# Mutating a nanobody against peptide-methionine (S)-S-oxide reductase

The target is peptide-methionine (S)-S-oxide reductase from a Chthoniobacterales bacterium.

Target sequence: MKIPFLLMTALLGQATGLAAQEASAPRKVATKRVAFAQSCFWTGEMKLGQIEGVMRTEAGFFKGREVTLVEYAPEQVSLEDLARRASQAGVADRIHLDAETQPPPAGVSNGAPLDKSYRPAPSDDQKKQIEGTPFSRLRLTPEQATKVNAFAREDPVKALQWLTPAQREQIKVGR

Starting nanobody, numbered sequentially along the chain: QVQLVESGGGLVQPGRSLRLSCAASGYSVDDWAIAWYRQAPGKQRELVASIITPDFIYYADSVKGRFTISRDNGKNTVYLQMNSLKPEDTAVYYCNVLAGKYWGQGTQVTVSS

Every structure and binding outcome here is computed rather than measured.

## Step 1: A33V, Y58H

The binder's A33 grazes target L160, while its Y58 lies against target E154 and P156 and hydrogen-bonds to the E154 backbone. What is your call on A33V with Y58H: keep, cut or indifferent?

Indifferent; predicted binding is flat, and the starting design remains the running best. In a shifted pose, V33 rests on L160, while H58 keeps both neighbours and bonds to the backbone of target R153 instead.

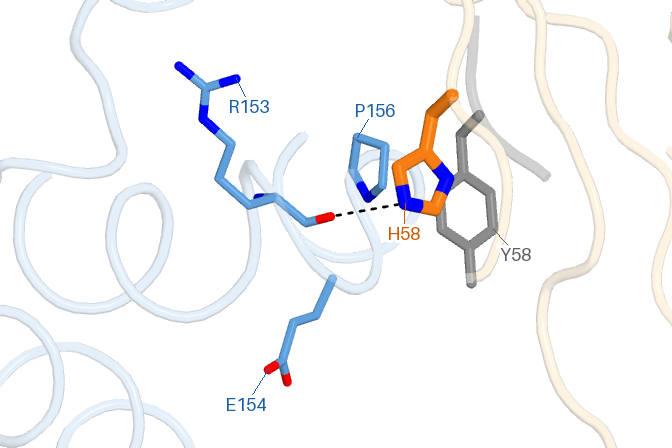
Y58H, with the old side chain gray, the new one orange, and target R153, E154 and P156 blue. In every panel, a dashed line is a polar contact in that particular model; a bond that most other predictions lack is treated as absent in the text.

## Step 2: W32K, A33V, G100L

The binder's W32 has no lasting contact, A33 grazes target L160, and G100 brushes target Q161. Does the W32K, A33V, G100L variant gain or lose affinity?

It gains predicted affinity and becomes the running best. The pose shifts, and both V33 and binder L98 settle against L160; K32 and L100 find no regular partner. Covering that leucine may help, but no single mutation can take the credit.

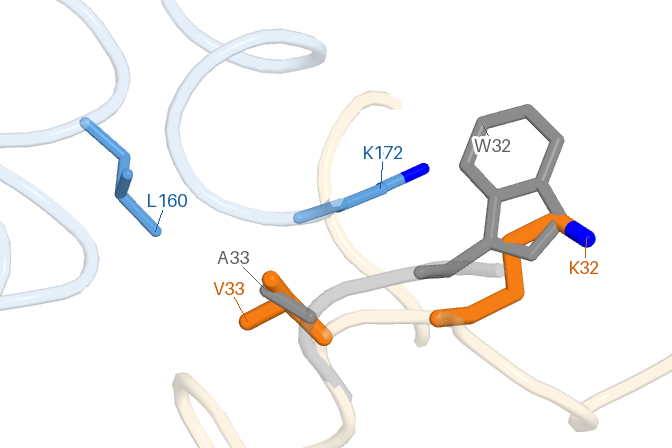
A33V and W32K, with target L160 and K172.

## Step 3: I52Y, Y58F, A99L

The binder's I52 sits against target P156 and L160, Y58 holds target E154 and P156, and A99 has no stable contact. Gain, loss or no change from I52Y, Y58F and A99L?

A large predicted loss, so all three are dropped. The binder can no longer be placed reliably. Tyrosine may crowd position 52, and phenylalanine lacks the hydrogen-bonding hydroxyl of Y58, but neither effect is isolated.

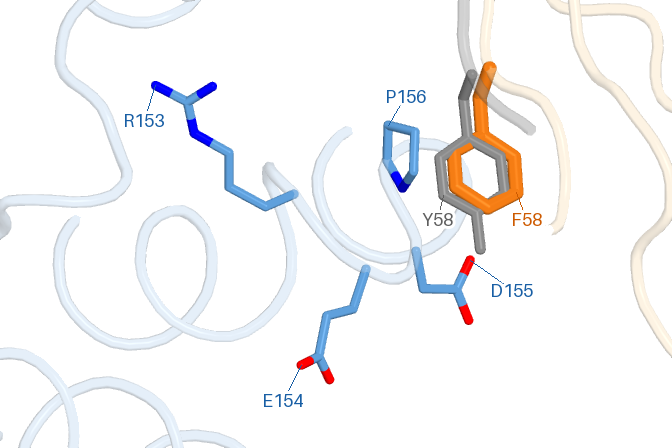
Y58F, with target R153 through P156.

## Step 4: D31E, S50D, Y58K

The binder's D31 touches target K172, S50 skims target V157, and Y58 meets target E154 and P156. Is the D31E, S50D, Y58K version a better binder than the running best?

No, it is predicted to be far poorer and is discarded. No trustworthy pose emerges. One possible cause is the cost of burying new charges beside the nonpolar P156 and V157.

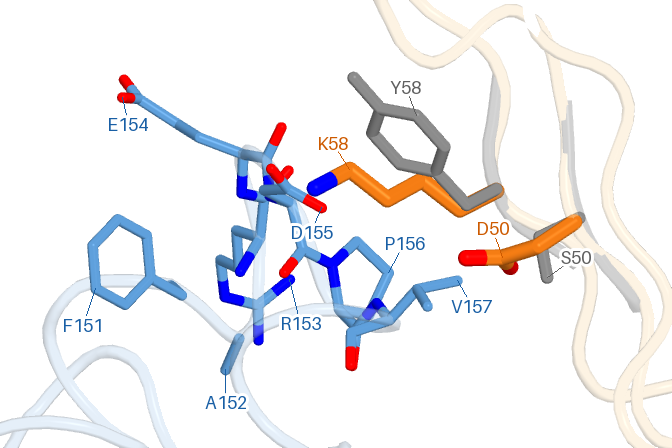
Y58K and S50D laid onto the earlier design's pose, with target F151 through V157.

## Step 5: Y58H, K101L

The binder's Y58 leans on target E154 and P156, bonding to the E154 backbone, while K101 has no regular partner. How do Y58H and K101L affect recognition of the target?

Predicted recognition suffers, and neither is kept. H58 retains those contacts and adds a bond to the backbone of target R153, while L101 stays unengaged. The contacts do not explain the decline.

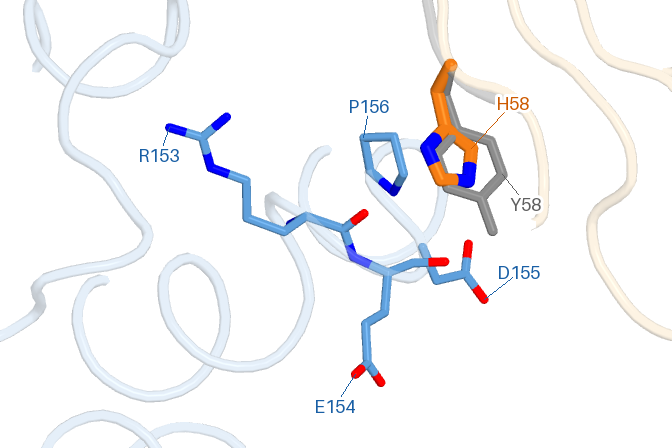
Y58H, with target R153 through P156.

## Step 6: D31T, T53N

The binder's D31 rests against target K172, and its T53 against target P134. Keep, cut or indifferent for D31T with T53N?

Cut; modelled binding worsens. T31 only grazes K172, and N53 leaves P134 to hydrogen-bond with the backbone of target I171. The new bond may not repay the lost packing.

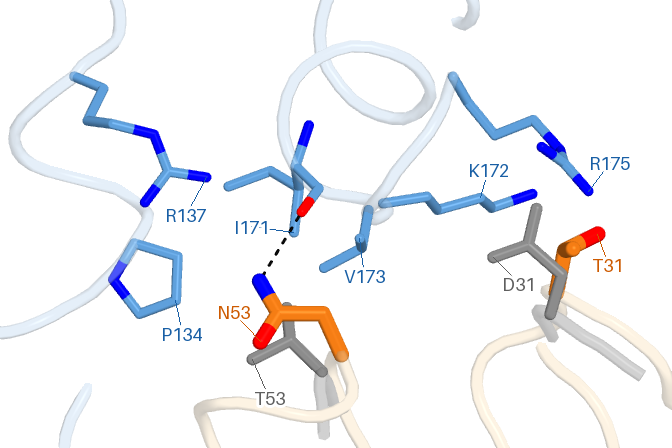
T53N and D31T, with target P134, I171 and K172.

## Step 7: S28T, L98D

The binder's S28 makes no lasting contact, while its L98 lies against target L160. Does the S28T, L98D variant gain or lose affinity?

It gains predicted affinity, and both mutations carry forward. Neither new residue holds the target, but the pose shifts. Binder F56 reaches target F135, A99 makes a backbone hydrogen bond to target Q161, and L100 meets target V157, while T53 leaves target P134. The benefit probably comes from this reseating.

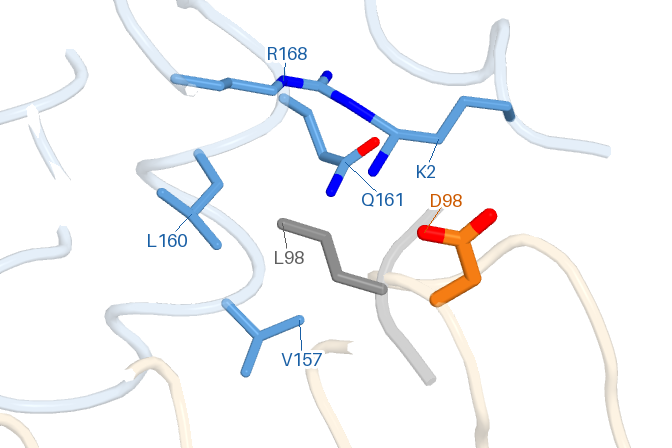
L98D, with target V157, L160, Q161 and R168.

## Step 8: L100I

The binder's L100 now touches target V157 and Q161. Gain, loss or no change from L100I?

Essentially no predicted change, so L100 stays. I100 keeps only Q161; binder T53 regains target P134, while F56 loses target F135. These exchanges may roughly cancel.

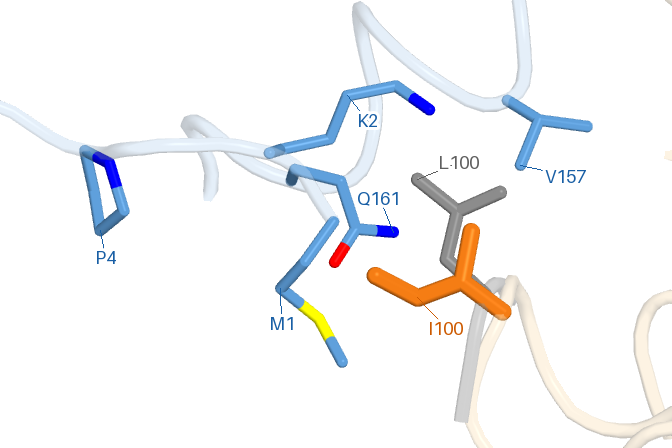
L100I, with target V157 and Q161.

## Step 9: D98W, L100F

The binder's D98 has no stable partner, and its L100 covers target V157 and Q161. Is the D98W, L100F version a better binder than the running best?

No, it is predicted to be poorer and is set aside. W98 spreads across target V157, L160, Q161 and R168, but the pose shifts, F100 disengages, and binder A99 loses its bond to Q161. The bulky tryptophan may gain its contacts by displacing the rest of the loop.

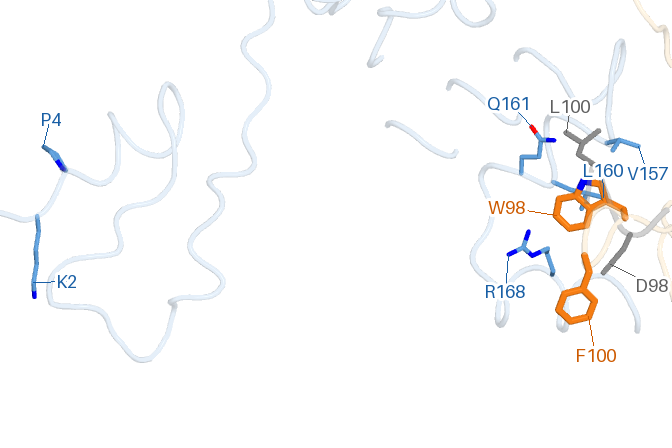
D98W and L100F, with target V157, L160, Q161 and R168.

## Step 10: T53D, L100Y

The binder's T53 now sits against target I171, and its L100 against target V157 and Q161. What do T53D and L100Y do to recognition?

Predicted recognition looks essentially the same, and the running best stands. D53 meets target K172. Y100 touches target V157, K158 and Q161 and hydrogen-bonds to D155, while binder V33 also reaches V157. The added contacts bring no clear benefit, perhaps because polar groups must shed water to make them.

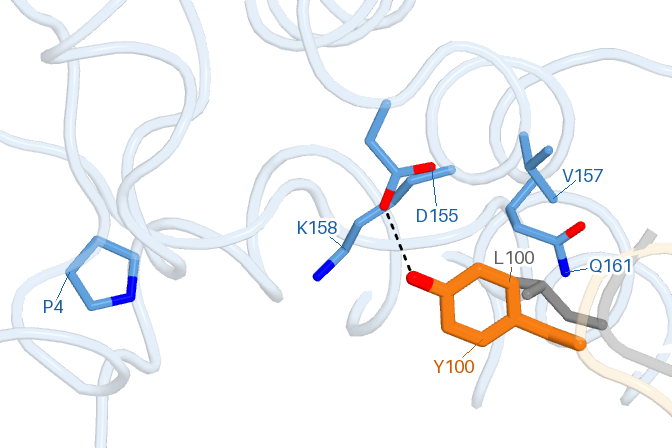
L100Y, with target D155, V157, K158 and Q161.

## Step 11: A99L

The binder's A99 hydrogen-bonds through its backbone to target Q161. What is your call on A99L: keep, cut or indifferent?

Indifferent; computed binding is flat, so alanine stays. L99 preserves the bond and reaches target L160 and R168, but binder V33 loses L160 and binder F56 loses target P156. The larger side chain seems to trade packing in one place for packing in another.

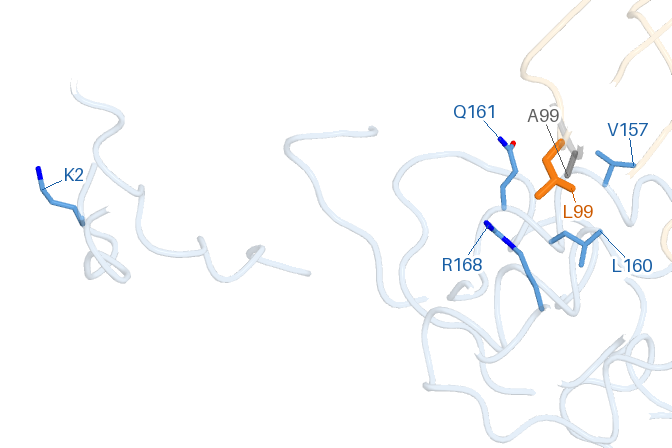
A99L, with target L160, Q161 and R168.

## Step 12: I52L, F56I, K101Q

The binder's I52 touches target P156, V157 and L160; its F56 spans target P134, F135 and P156; and its K101 is unengaged. Does the I52L, F56I, K101Q variant gain or lose affinity?

Neither; predicted affinity is about unchanged, and none is adopted. L52 keeps only P156, I56 keeps only P134, and Q101 stays free. Remaining hydrophobic may be enough here, though the thinner contacts do not explain the tie.

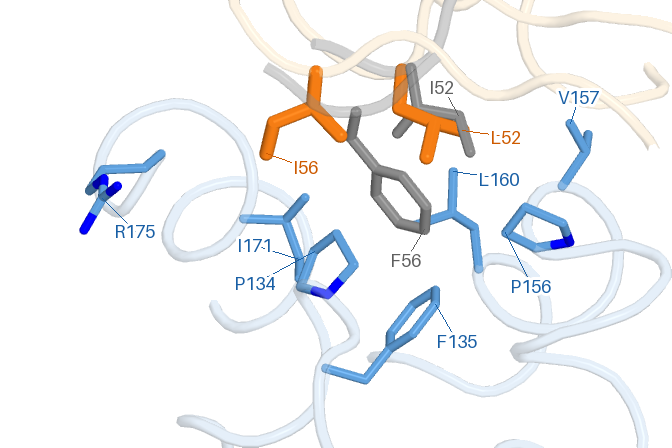
I52L and F56I, with target P134, F135, P156, V157 and L160.

## Step 13: A35V, I52E, A99V

The binder's A35 brushes target V157, its I52 covers target P156, V157 and L160, and its A99 bonds to target Q161. Gain, loss or no change from A35V, I52E and A99V?

A large predicted loss, with no dependable pose, so the set is rejected. A charged glutamate against that nonpolar patch is a plausible cause, although either branched valine could also crowd the interface.

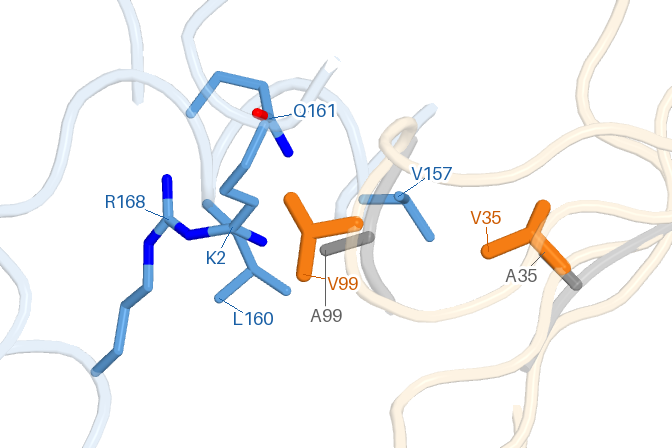
A99V and A35V laid onto the earlier design's pose, with target V157, L160 and Q161.

## Step 14: Y58H

The binder's Y58 still touches target E154 and P156 and bonds to the E154 backbone. Is the Y58H version a better binder than the running best?

Yes, it is predicted to be better and becomes the running best. H58 keeps only P156, while binder V33 gains target V157. The smaller ring may let the surfaces settle together. Y58H came with a tie in step 1 and a loss in step 5, so the outcome seems to depend on the pose or on accompanying mutations.

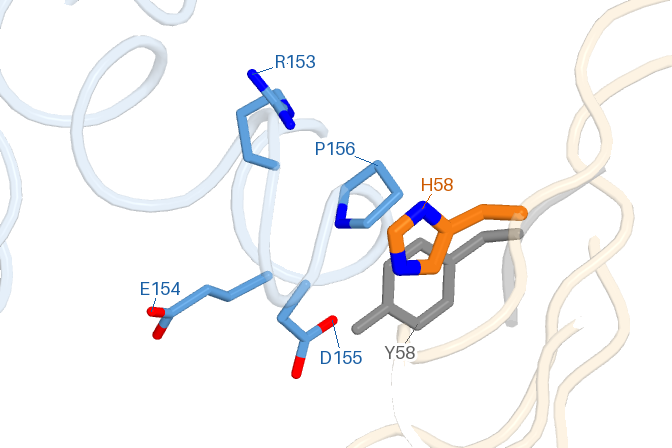
Y58H, with target R153 through P156.

## Step 15: S50Y, F56L

The binder's S50 skims target P156 and V157, while its F56 rests on target P134, F135 and P156. How do S50Y and F56L affect recognition?

Predicted recognition suffers badly, and both are dropped. No reliable pose remains. Since isoleucine at position 56 is tolerated in step 12, the likelier cause is a tyrosine too large for the space at position 50.

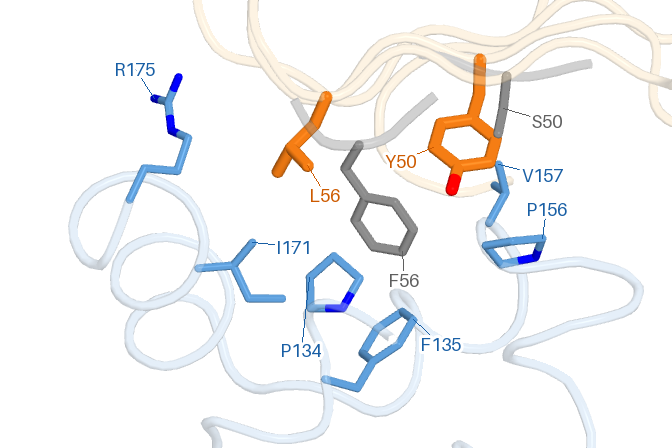
F56L and S50Y, with target P134, F135, P156 and V157.

## What this target wants from a binder

The best design carries S28T, W32K, A33V, Y58H, L98D and G100L. It is confidently placed and predicted to bind far better than the start.

Final sequence: QVQLVESGGGLVQPGRSLRLSCAASGYTVDDKVIAWYRQAPGKQRELVASIITPDFIHYADSVKGRFTISRDNGKNTVYLQMNSLKPEDTAVYYCNVDALKYWGQGTQVTVSS

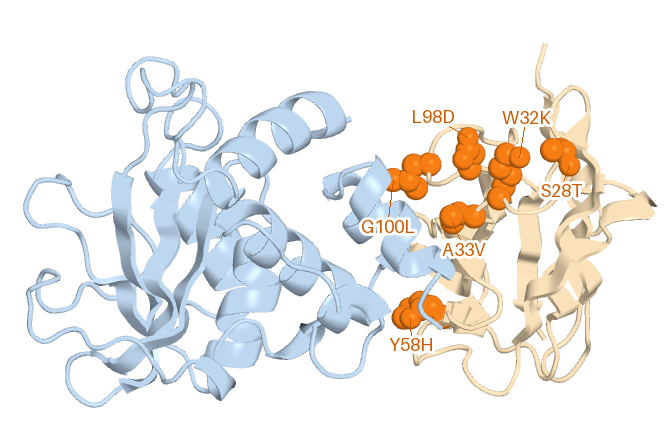
The final complex, with the target pale blue, the binder pale orange, and side chains that differ from the start as orange spheres.

The predictions favor moderately sized hydrophobic side chains over target P156, V157 and L160, supplied by binder V33, L47, I52 and L100. Binder F56 extends this cover to target P134 and F135, and in the final setting histidine at position 58 is preferred to tyrosine beside P156. Binder Y37 hydrogen-bonds to target D155, and the A99 backbone to target Q161. At the edge, the binder's polar T53 and D55 meet target K172 and R175, respectively.

The predictions disfavor variants with charge or a large aromatic ring at binder positions 50 or 52, or with tryptophan at 98, although each of these comes with other mutations. They favor a small residue at 50, an aliphatic one at 52, and a loop at 98 to 100 that keeps its bond to Q161. Extra contacts alone do not reliably improve predicted binding.